Design review: a nanobody against a periplasmic protein of Campylobacter concisus

The most distinctive feature of this site is a methionine, exposed on a strand with lysines, glutamates and an aspartate around it. With a nearby valine and tyrosine it offers a binder a little nonpolar surface in an otherwise polar, charged neighborhood. The target is a periplasmic protein from Campylobacter concisus, and the sequence used may be one domain of it.

Target sequence: MNKIRFLVMLLFIVCSTYAKDINLTGFYKNEPCNISIEITKNTNKAKYFYKIVDNNQTKSQGYISSIKSNGEGEFYIKFKKIDGMYENGSIVIQNYGNSMNEYNHFEDCDSKYLKFDK

The binder is a nanobody, a single antibody domain that makes most of its contacts through three loops, CDR1, CDR2 and CDR3.

Starting nanobody, the first reference: QVQLVESGGGLVQAGGSLRLSCAASGNIFGLGTVGWYRQTPGSQRELVATIENVNSDYAGNTNYVDSVKGRFTISGDNAKNTVYLQMSSLKPEDTAVYYCNLTRPRVSTGGLKDYWGQGTQVTVSS

Numbering is sequential along each chain. Both the structures and the verdicts on binding come from computation, with modeled interfaces scored by software, and nothing here has been measured.

The methionine is the target's Met85. In the starting model, the binder's Leu31 (CDR1) and Val107 (CDR3) both touch it and Val92. Around them, the binder's Glu52 pairs with the target's Lys112, Arg104 with Glu74, and Asp57 with Lys78. Each variant below is compared with the reference, the best design so far.

Provided Ser108 to Gly is present, the binder's hold on the target is predicted to loosen, so the reference stays. Ser108 sits in CDR3, where its backbone hydrogen-bonds to the target's Glu87 and Lys115. Gly108 keeps only the Lys115 bond. In CDR2, the binder's Asn53 also loses a hydrogen bond to Tyr103. Glycine is more flexible than serine, which may make this stretch of backbone harder to hold in place.

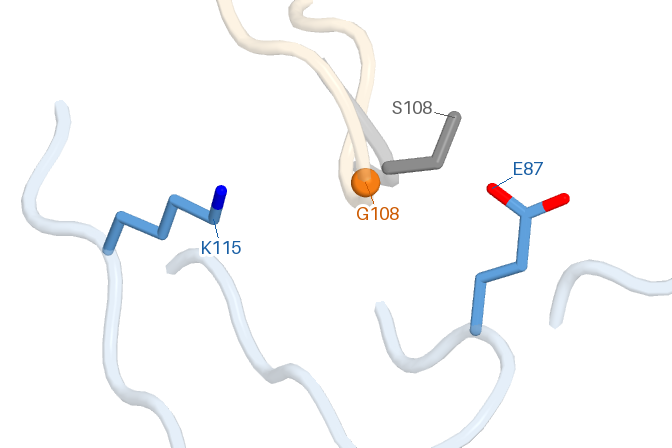
Ser108 to Gly, with the old side chain in gray, the new one in orange and the target's Glu87 and Lys115 in blue. The close-ups each come from a single predicted structure, whose polar contacts are dashed; the text follows the consensus of the predictions, so the two can differ.

As long as Gly30 to Arg, Glu52 to Ala, Val107 to Leu and Tyr115 to Trp are included together, the binder is predicted to track the reference closely, and the reference is kept. In CDR1, Arg30 touches the target's Tyr76 but sits near Lys68, a like charge. Ala52 gives up the salt bridge to Lys112 and rests against Gly97 and Asn98. Leu107 no longer touches Met85, though it still meets Glu87, Ser90 and Val92, and adds Lys115. Trp115 loses the hydrogen bond that Tyr115 makes to Glu72, while the binder's unchanged Arg106 gains a salt bridge to that same glutamate. The gains and losses may roughly cancel, but the four replacements cannot be separated.

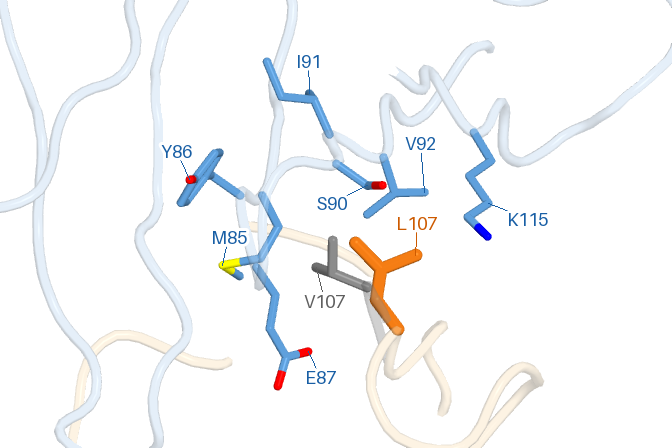
Val107 to Leu, with the target's Met85, Tyr86, Glu87, Ser90, Ile91, Val92 and Lys115.

If you make Ser56 to Arg in this binder, predicted binding to the target stays about where it was, and the reference is unchanged. Ser56, in CDR2, hydrogen-bonds to the target's Asp83. Arginine could in principle pair with that aspartate, yet in the model Arg56 settles on nothing. A few CDR1 contacts with Lys68 and Asn70 also go, as does Tyr58's contact with His105, while the binder's Leu112 gains one with Tyr113. The serine's hydrogen bond is probably not worth much to this interface.

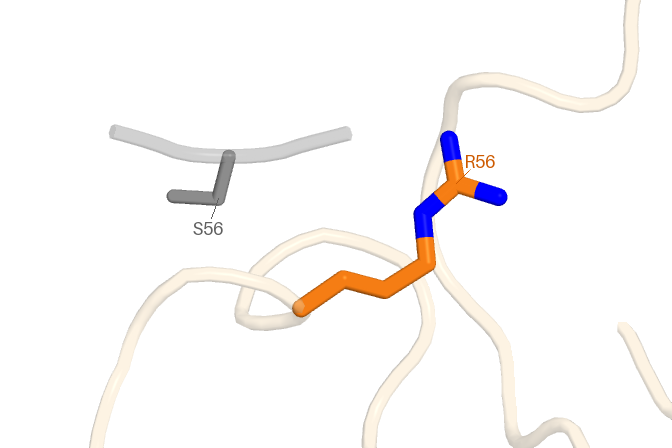
Ser56 to Arg, with the old binder laid onto the new pose and no target residue close enough to be drawn.

The modeled complex suggests that Leu31 to Tyr with Tyr58 to Asp, versus the reference, loosens binding to the target by a large margin; the reference stands. Leu31 touches the target's Asp83, Gly84, Met85 and Val92, and Tyr58, in CDR2, lies against Tyr103 and His105. The variant's placement is too uncertain for its new contacts to be read. Aspartate gives up the aromatic surface at position 58, a likely loss, but this pair does not show which replacement matters more.

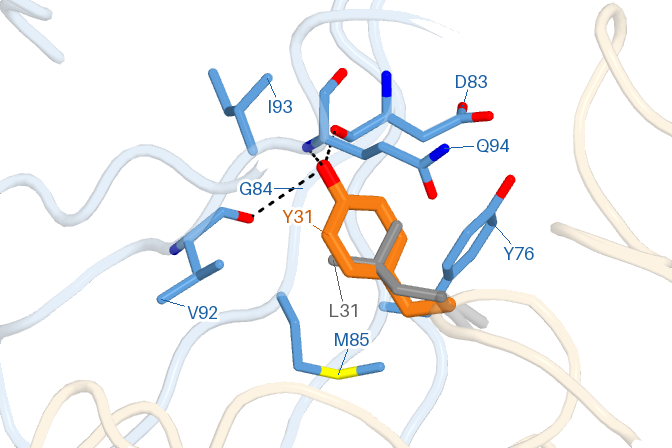
Leu31 to Tyr, with the target's Tyr76, Asp83, Gly84, Met85, Val92, Ile93 and Gln94.

Provided Ile28 to Thr, Glu52 to Asp, Arg106 to Val and Gly110 to Leu are present together, the binder's hold on the target is predicted to tighten, and this variant becomes the new reference. Thr28 still touches Asn70 and adds Lys68. Asp52 keeps the salt bridge to Lys112, and its side chain adds hydrogen bonds to Gln94 and to the backbone of Asn98. Arg106 had only a marginal contact with Glu74, and Val106 has none. In CDR3, Leu110 reaches Val92 and Lys115, where glycine reached nothing. A nonpolar side chain beside Val92 is a sensible match, but the gain belongs to the group.

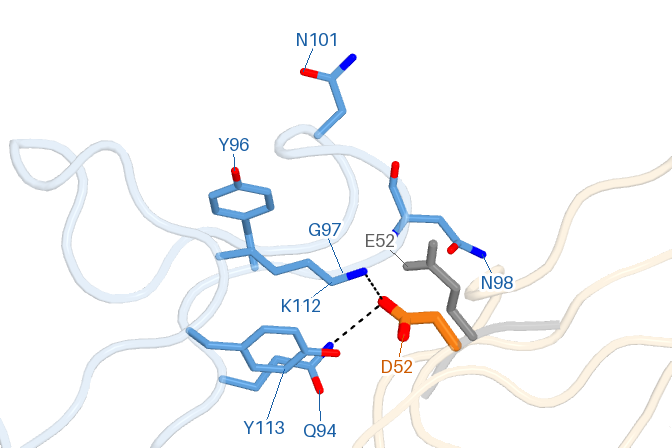
Glu52 to Asp, with the target's Gln94, Tyr96, Gly97, Asn98, Asn101, Lys112 and Tyr113.

As long as Leu31 to Ala and Arg104 to Asn are included, the binder is predicted to underperform the reference badly, so nothing is carried forward. Leu31 now also touches the target's Tyr113, and Arg104, in CDR3, forms a salt bridge with Glu74. The model finds no dependable position for the variant, so its contacts are unknown. Alanine removes most of a nonpolar side chain and asparagine removes a positive charge; either loss could hurt, and the pair leaves them entangled.

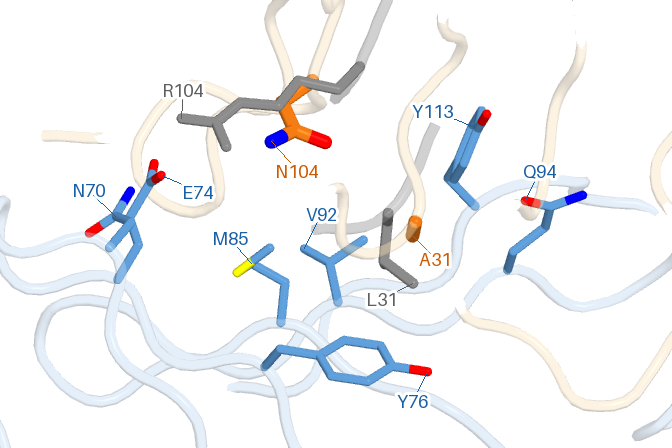
Leu31 to Ala and Arg104 to Asn, with the target's Asn70, Glu74, Tyr76, Met85, Val92, Gln94 and Tyr113.

If you make Pro105 to Tyr in this binder, predicted binding to the target goes down sharply, and the reference remains. Pro105, in CDR3, rests against the target's Tyr113. Tyr105 keeps that contact and adds Val92, so the replaced position itself looks richer. The cost appears nearby: Leu31 loses Tyr113, and Asp52 no longer lies against Asn98. The larger side chain may be crowding its neighbors.

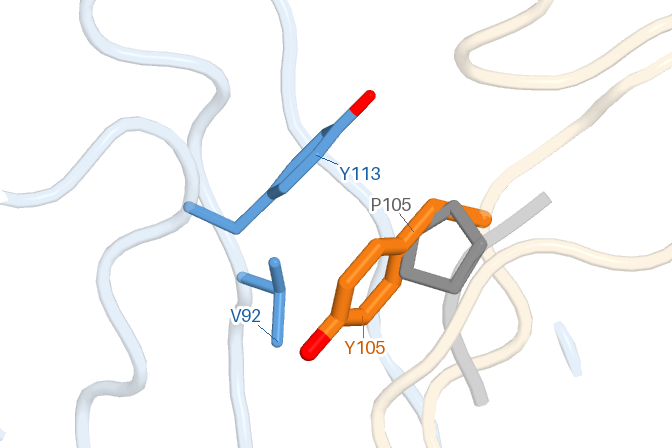
Pro105 to Tyr, with the target's Val92 and Tyr113.

The modeled complex suggests that Gly26 to Arg with Asn55 to Phe, versus the reference, loosens binding to the target, so the reference is kept. Arg26, at the start of CDR1, gains a salt bridge to Glu72, where glycine only grazed Asn70. Phe55, in CDR2, keeps what Asn55 had: contact with Tyr76 and a backbone hydrogen bond to Lys78. Elsewhere Leu31 loses Tyr113, Asn53 loses Gln94, and the binder's Asn61 loses a backbone hydrogen bond to Asn98. Those losses may outweigh the new salt bridge, though the contacts do not settle it.

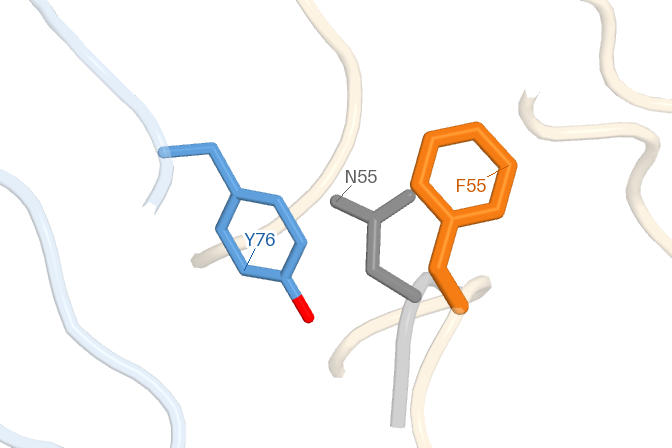
Asn55 to Phe, with the target's Tyr76.

Provided Asn27 to Tyr is present, the binder's hold on the target is predicted to tighten, and the variant becomes the reference. The side chain of Asn27, in CDR1, hydrogen-bonds to the backbone of Ser69. Tyr27 gives that up and lies across Asn70 and Glu72 instead. Next to it, Thr28 gains a backbone-to-backbone hydrogen bond with Asn70, and the binder's Val2 touches Glu72. The broader aromatic side chain probably covers more of this edge than asparagine can.

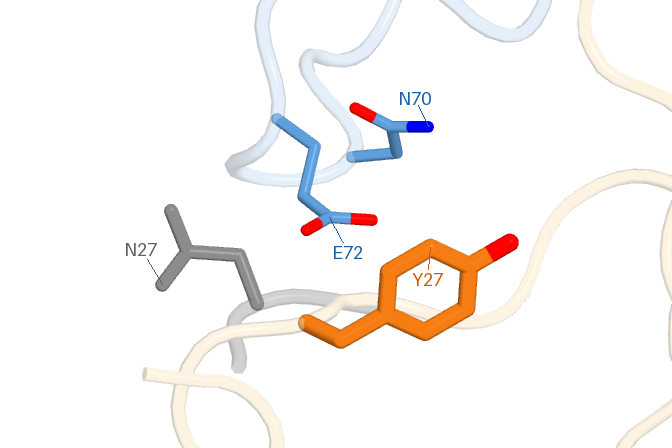
Asn27 to Tyr, with the old binder laid onto the new pose and the target's Asn70 and Glu72 shown.

As long as Thr28 to Tyr, Pro105 to Leu, Leu110 to Met and Tyr115 to His are included, the binder is predicted to fall far short of the reference, which stays in place. Tyr28 gains a hydrogen bond to Lys68 and contact with Tyr76. Leu105 adds Val92 to Tyr113, and Met110 matches Leu110's contacts with Val92, Tyr113 and Lys115. His115, however, loses the hydrogen bond to Glu72. Leu31 also lets go of Gly84 and Tyr113, and Asp52 loses its hydrogen bond to Gln94. Extra bulk at positions 28 and 105 may disturb those central contacts, but no single replacement can be blamed.

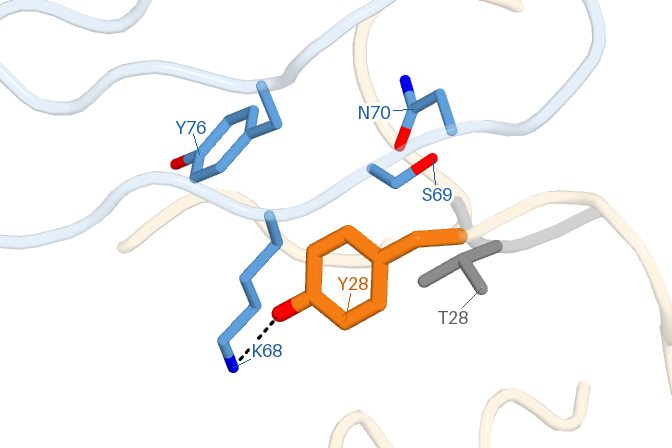
Thr28 to Tyr, with the target's Lys68, Ser69, Asn70 and Tyr76.

If you make Tyr27 to Trp and Leu110 to Met in this binder, predicted binding to the target goes down, and the reference holds its place. Trp27 still touches Asn70 but not Glu72, and Thr28 loses both its backbone bond and its contact with Asn70. Met110 again reproduces leucine's contacts. The visible losses therefore gather around position 27, where tryptophan may be too bulky, although the pair does not prove it.

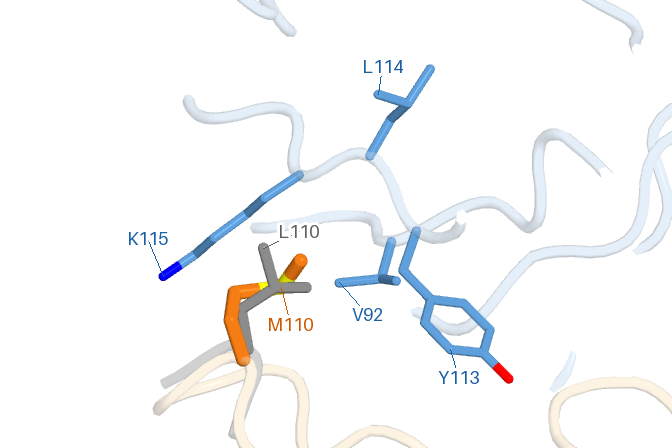
Leu110 to Met, with the target's Val92, Tyr113, Leu114 and Lys115.

The modeled complex suggests that Leu31 to Tyr, versus the reference, loosens binding to the target by a wide margin, so the reference stays. Leu31 touches Asp83, Gly84, Met85, Gln94 and Tyr113. Tyr31 keeps Gly84 and Met85 and adds Val92, but loses the other three. Asp52 also loses its hydrogen bond to Gln94 and its contact with Asn98. This spot seems to favor leucine's compact, nonpolar shape over a larger ring with a polar hydroxyl. Here the replacement stands alone, so the predicted loss is its own.

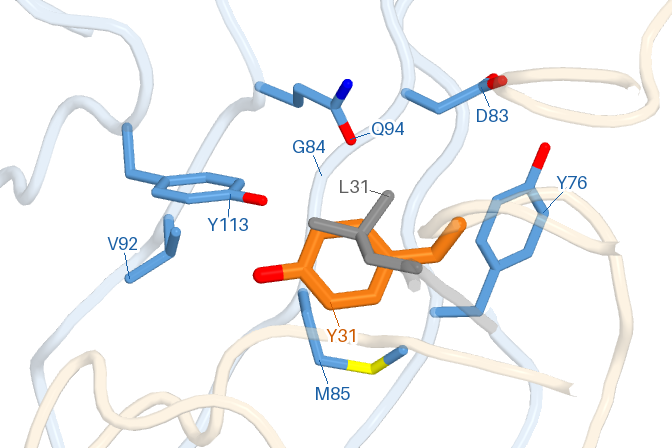
Leu31 to Tyr, with the target's Tyr76, Asp83, Gly84, Met85, Val92, Gln94 and Tyr113.

Provided Tyr27 to Ser is present, the binder's hold on the target is predicted to loosen, and the reference is retained. Ser27's side chain makes a hydrogen bond to the backbone of Asn70, but the broad contact with Asn70 and Glu72 is gone. Val2 loses Glu72, and so does Arg104, which had been forming a salt bridge there. Serine is probably too small to replace the surface that tyrosine covers.

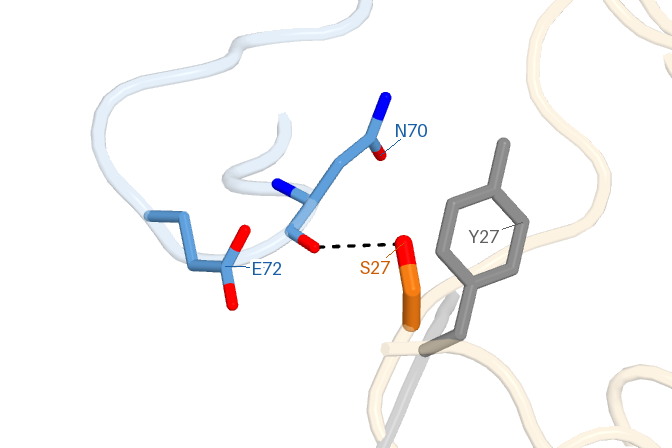
Tyr27 to Ser, with the target's Asn70 and Glu72.

As long as Asp52 to Val and Arg104 to Asn are included, the binder is predicted to do far worse than the reference, which is kept. Asp52 pairs with Lys112 and hydrogen-bonds to Gln94 and the backbone of Asn98; Arg104 pairs with Glu72 and Glu74. No trustworthy placement emerges for the variant, so the replacements' contacts cannot be described. Both remove a charge that faces its opposite on the target, which is the likeliest reason, with the shares unknown.

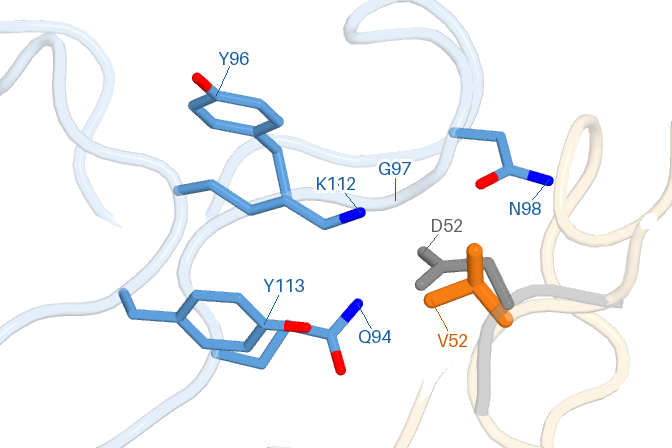
Asp52 to Val, with the variant laid onto the earlier design's pose and the target's Gln94, Tyr96, Gly97, Asn98, Lys112 and Tyr113 shown.

If you make Thr28 to Ile, Asp57 to Gly, Pro105 to Val and Lys113 to Tyr in this binder, predicted binding to the target drops a long way, and the reference is unchanged. The whole binder shifts. Ile28 touches Lys68, Ser69 and Asn70 but loses the backbone bond to Asn70. Gly57 cannot form Asp57's salt bridge with Lys78. Val105 touches Val92 and the target's Tyr113, while the binder's new Tyr113 reaches nothing. Losing the charge at position 57 is a plausible contributor, but the shift blurs any single cause.

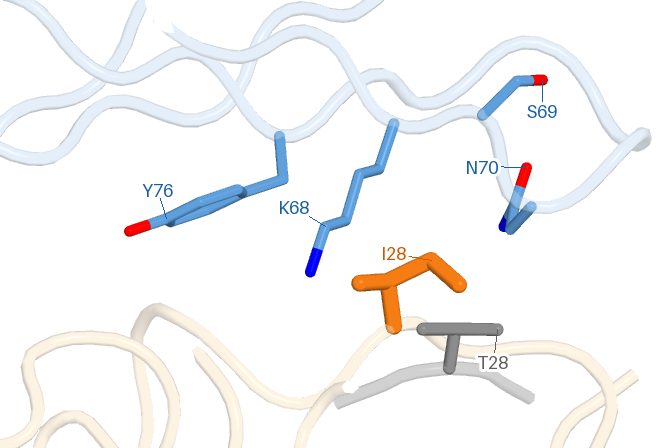
Thr28 to Ile, with the target's Lys68, Ser69, Asn70 and Tyr76.

The modeled complex suggests that Asp52 to Leu, Ser56 to Pro, Val106 to Ala and Val107 to His, versus the reference, loosen binding to the target severely; the reference stays. Asp52 holds Lys112, and Val107 touches Met85, Val92 and their neighbors, whereas Ser56 and Val106 contribute little. The variant's pose is again too uncertain to read. Leucine cannot pair with a lysine, and histidine is more polar than valine beside Met85, so either could matter.

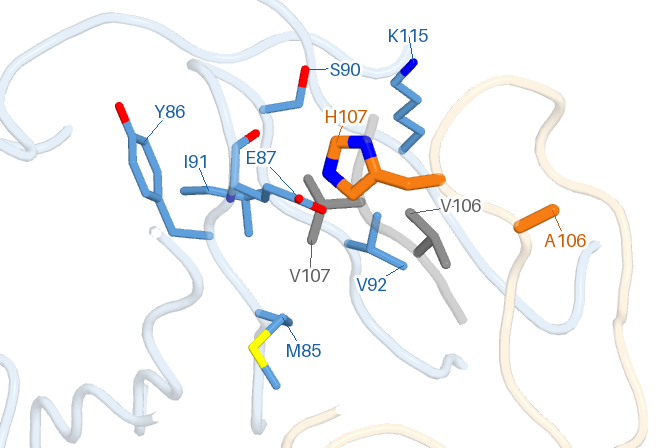
Val107 to His and Val106 to Ala, with the target's Met85, Tyr86, Glu87, Ser90, Ile91, Val92 and Lys115.

Provided Tyr27 to Pro, Asp57 to Tyr, Tyr58 to Trp and Leu110 to Thr are present, the binder's hold on the target is predicted to weaken greatly, so the reference remains. The pose shifts once more. Pro27 touches Ser69 and Asn70 but not Glu72, and Tyr57 loses the salt bridge to Lys78. Trp58 keeps Tyr103 but drops Lys81 and His105. Thr110 only grazes Lys115, having lost Val92 and Tyr113. Threonine's smaller, more polar side chain suits that nonpolar spot less well, though it is one change among four.

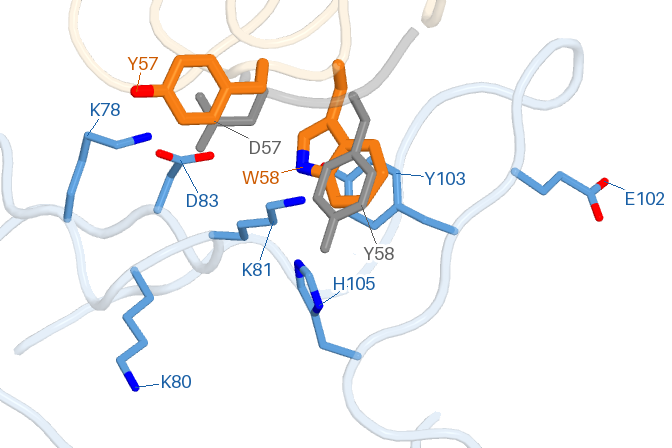
Tyr58 to Trp and Asp57 to Tyr, with the target's Lys78, Lys80, Lys81, Asp83, Glu102, Tyr103 and His105.

As long as Gly26 to Asp and Gly111 to Glu are included, the binder is predicted to outbind the reference, and this variant takes its place. Neither new side chain makes a firm contact: Asp26 comes only marginally near Asn70, and Glu111 touches nothing. Around them, Tyr27 moves from Asn70 to Met85, and Thr28 gains Tyr76. The contacts do not really explain the result. Two added negative charges may be drawn to the target's many lysines, but that is only a guess.

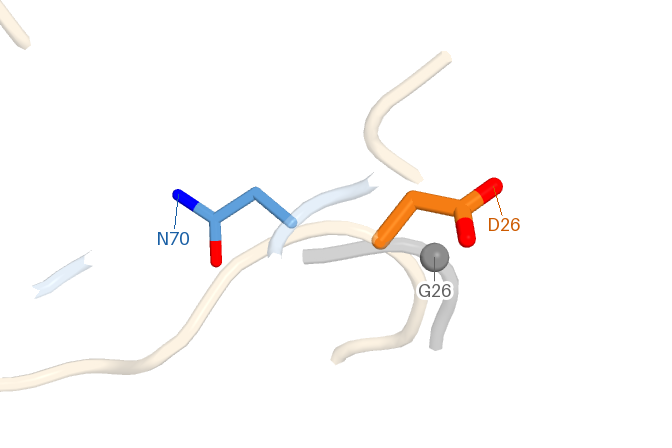
Gly26 to Asp, with the old binder laid onto the new pose and the target's Asn70 shown.

That variant is the best design overall, and its predicted binding is far better than the starting nanobody's. It differs from the start at positions 26, 27, 28, 52, 106, 110 and 111.

Final nanobody: QVQLVESGGGLVQAGGSLRLSCAASDYTFGLGTVGWYRQTPGSQRELVATIDNVNSDYAGNTNYVDSVKGRFTISGDNAKNTVYLQMSSLKPEDTAVYYCNLTRPVVSTLELKDYWGQGTQVTVSS

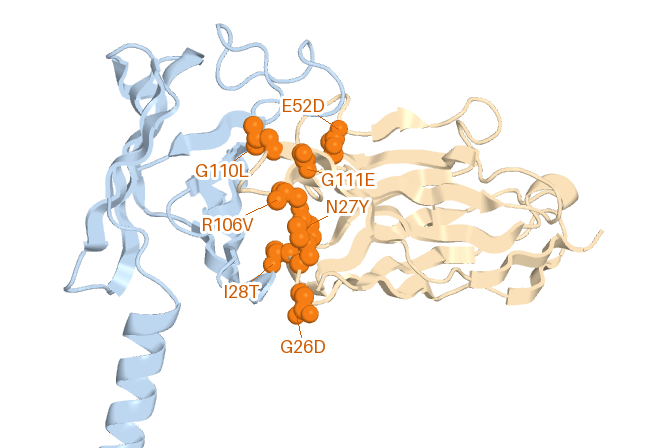
The whole final complex, with the target in pale blue, the binder in pale orange and the side chains that differ from the start as orange spheres.

What this target wants, as far as the predictions go, is a compact nonpolar center with matched charges around it. Position 31 carries the center: leucine is favored against Met85 and Tyr113, and tyrosine alone costs a great deal. Val107 supports it. Leucine there is tolerated in one group, while histidine appears only in a failing one. Position 110 favors a nonpolar side chain near Val92; methionine keeps leucine's contacts, but only in variants that rank lower. Proline is favored at 105, since tyrosine alone is heavily penalized and leucine and valine appear only in failing groups.

At the rim, aspartate at 52 is the favored partner for Lys112, although alanine in the starting design came through one group without a predicted loss. Arg104 faces Glu74 and is best kept, with the caveat that it was only ever replaced alongside another residue. Tyrosine is favored at 27, ahead of asparagine and serine, and probably of tryptophan. Keep Ser108 for its stretch of backbone, and treat Ser56 as a position with room to change. Negative charge at 26 and 111 is favored as a pair, for reasons the contacts leave open. Above all, the predictions advise against adding bulk at 31 or 105 simply to gain contacts, because new contacts there come with losses among the neighbors.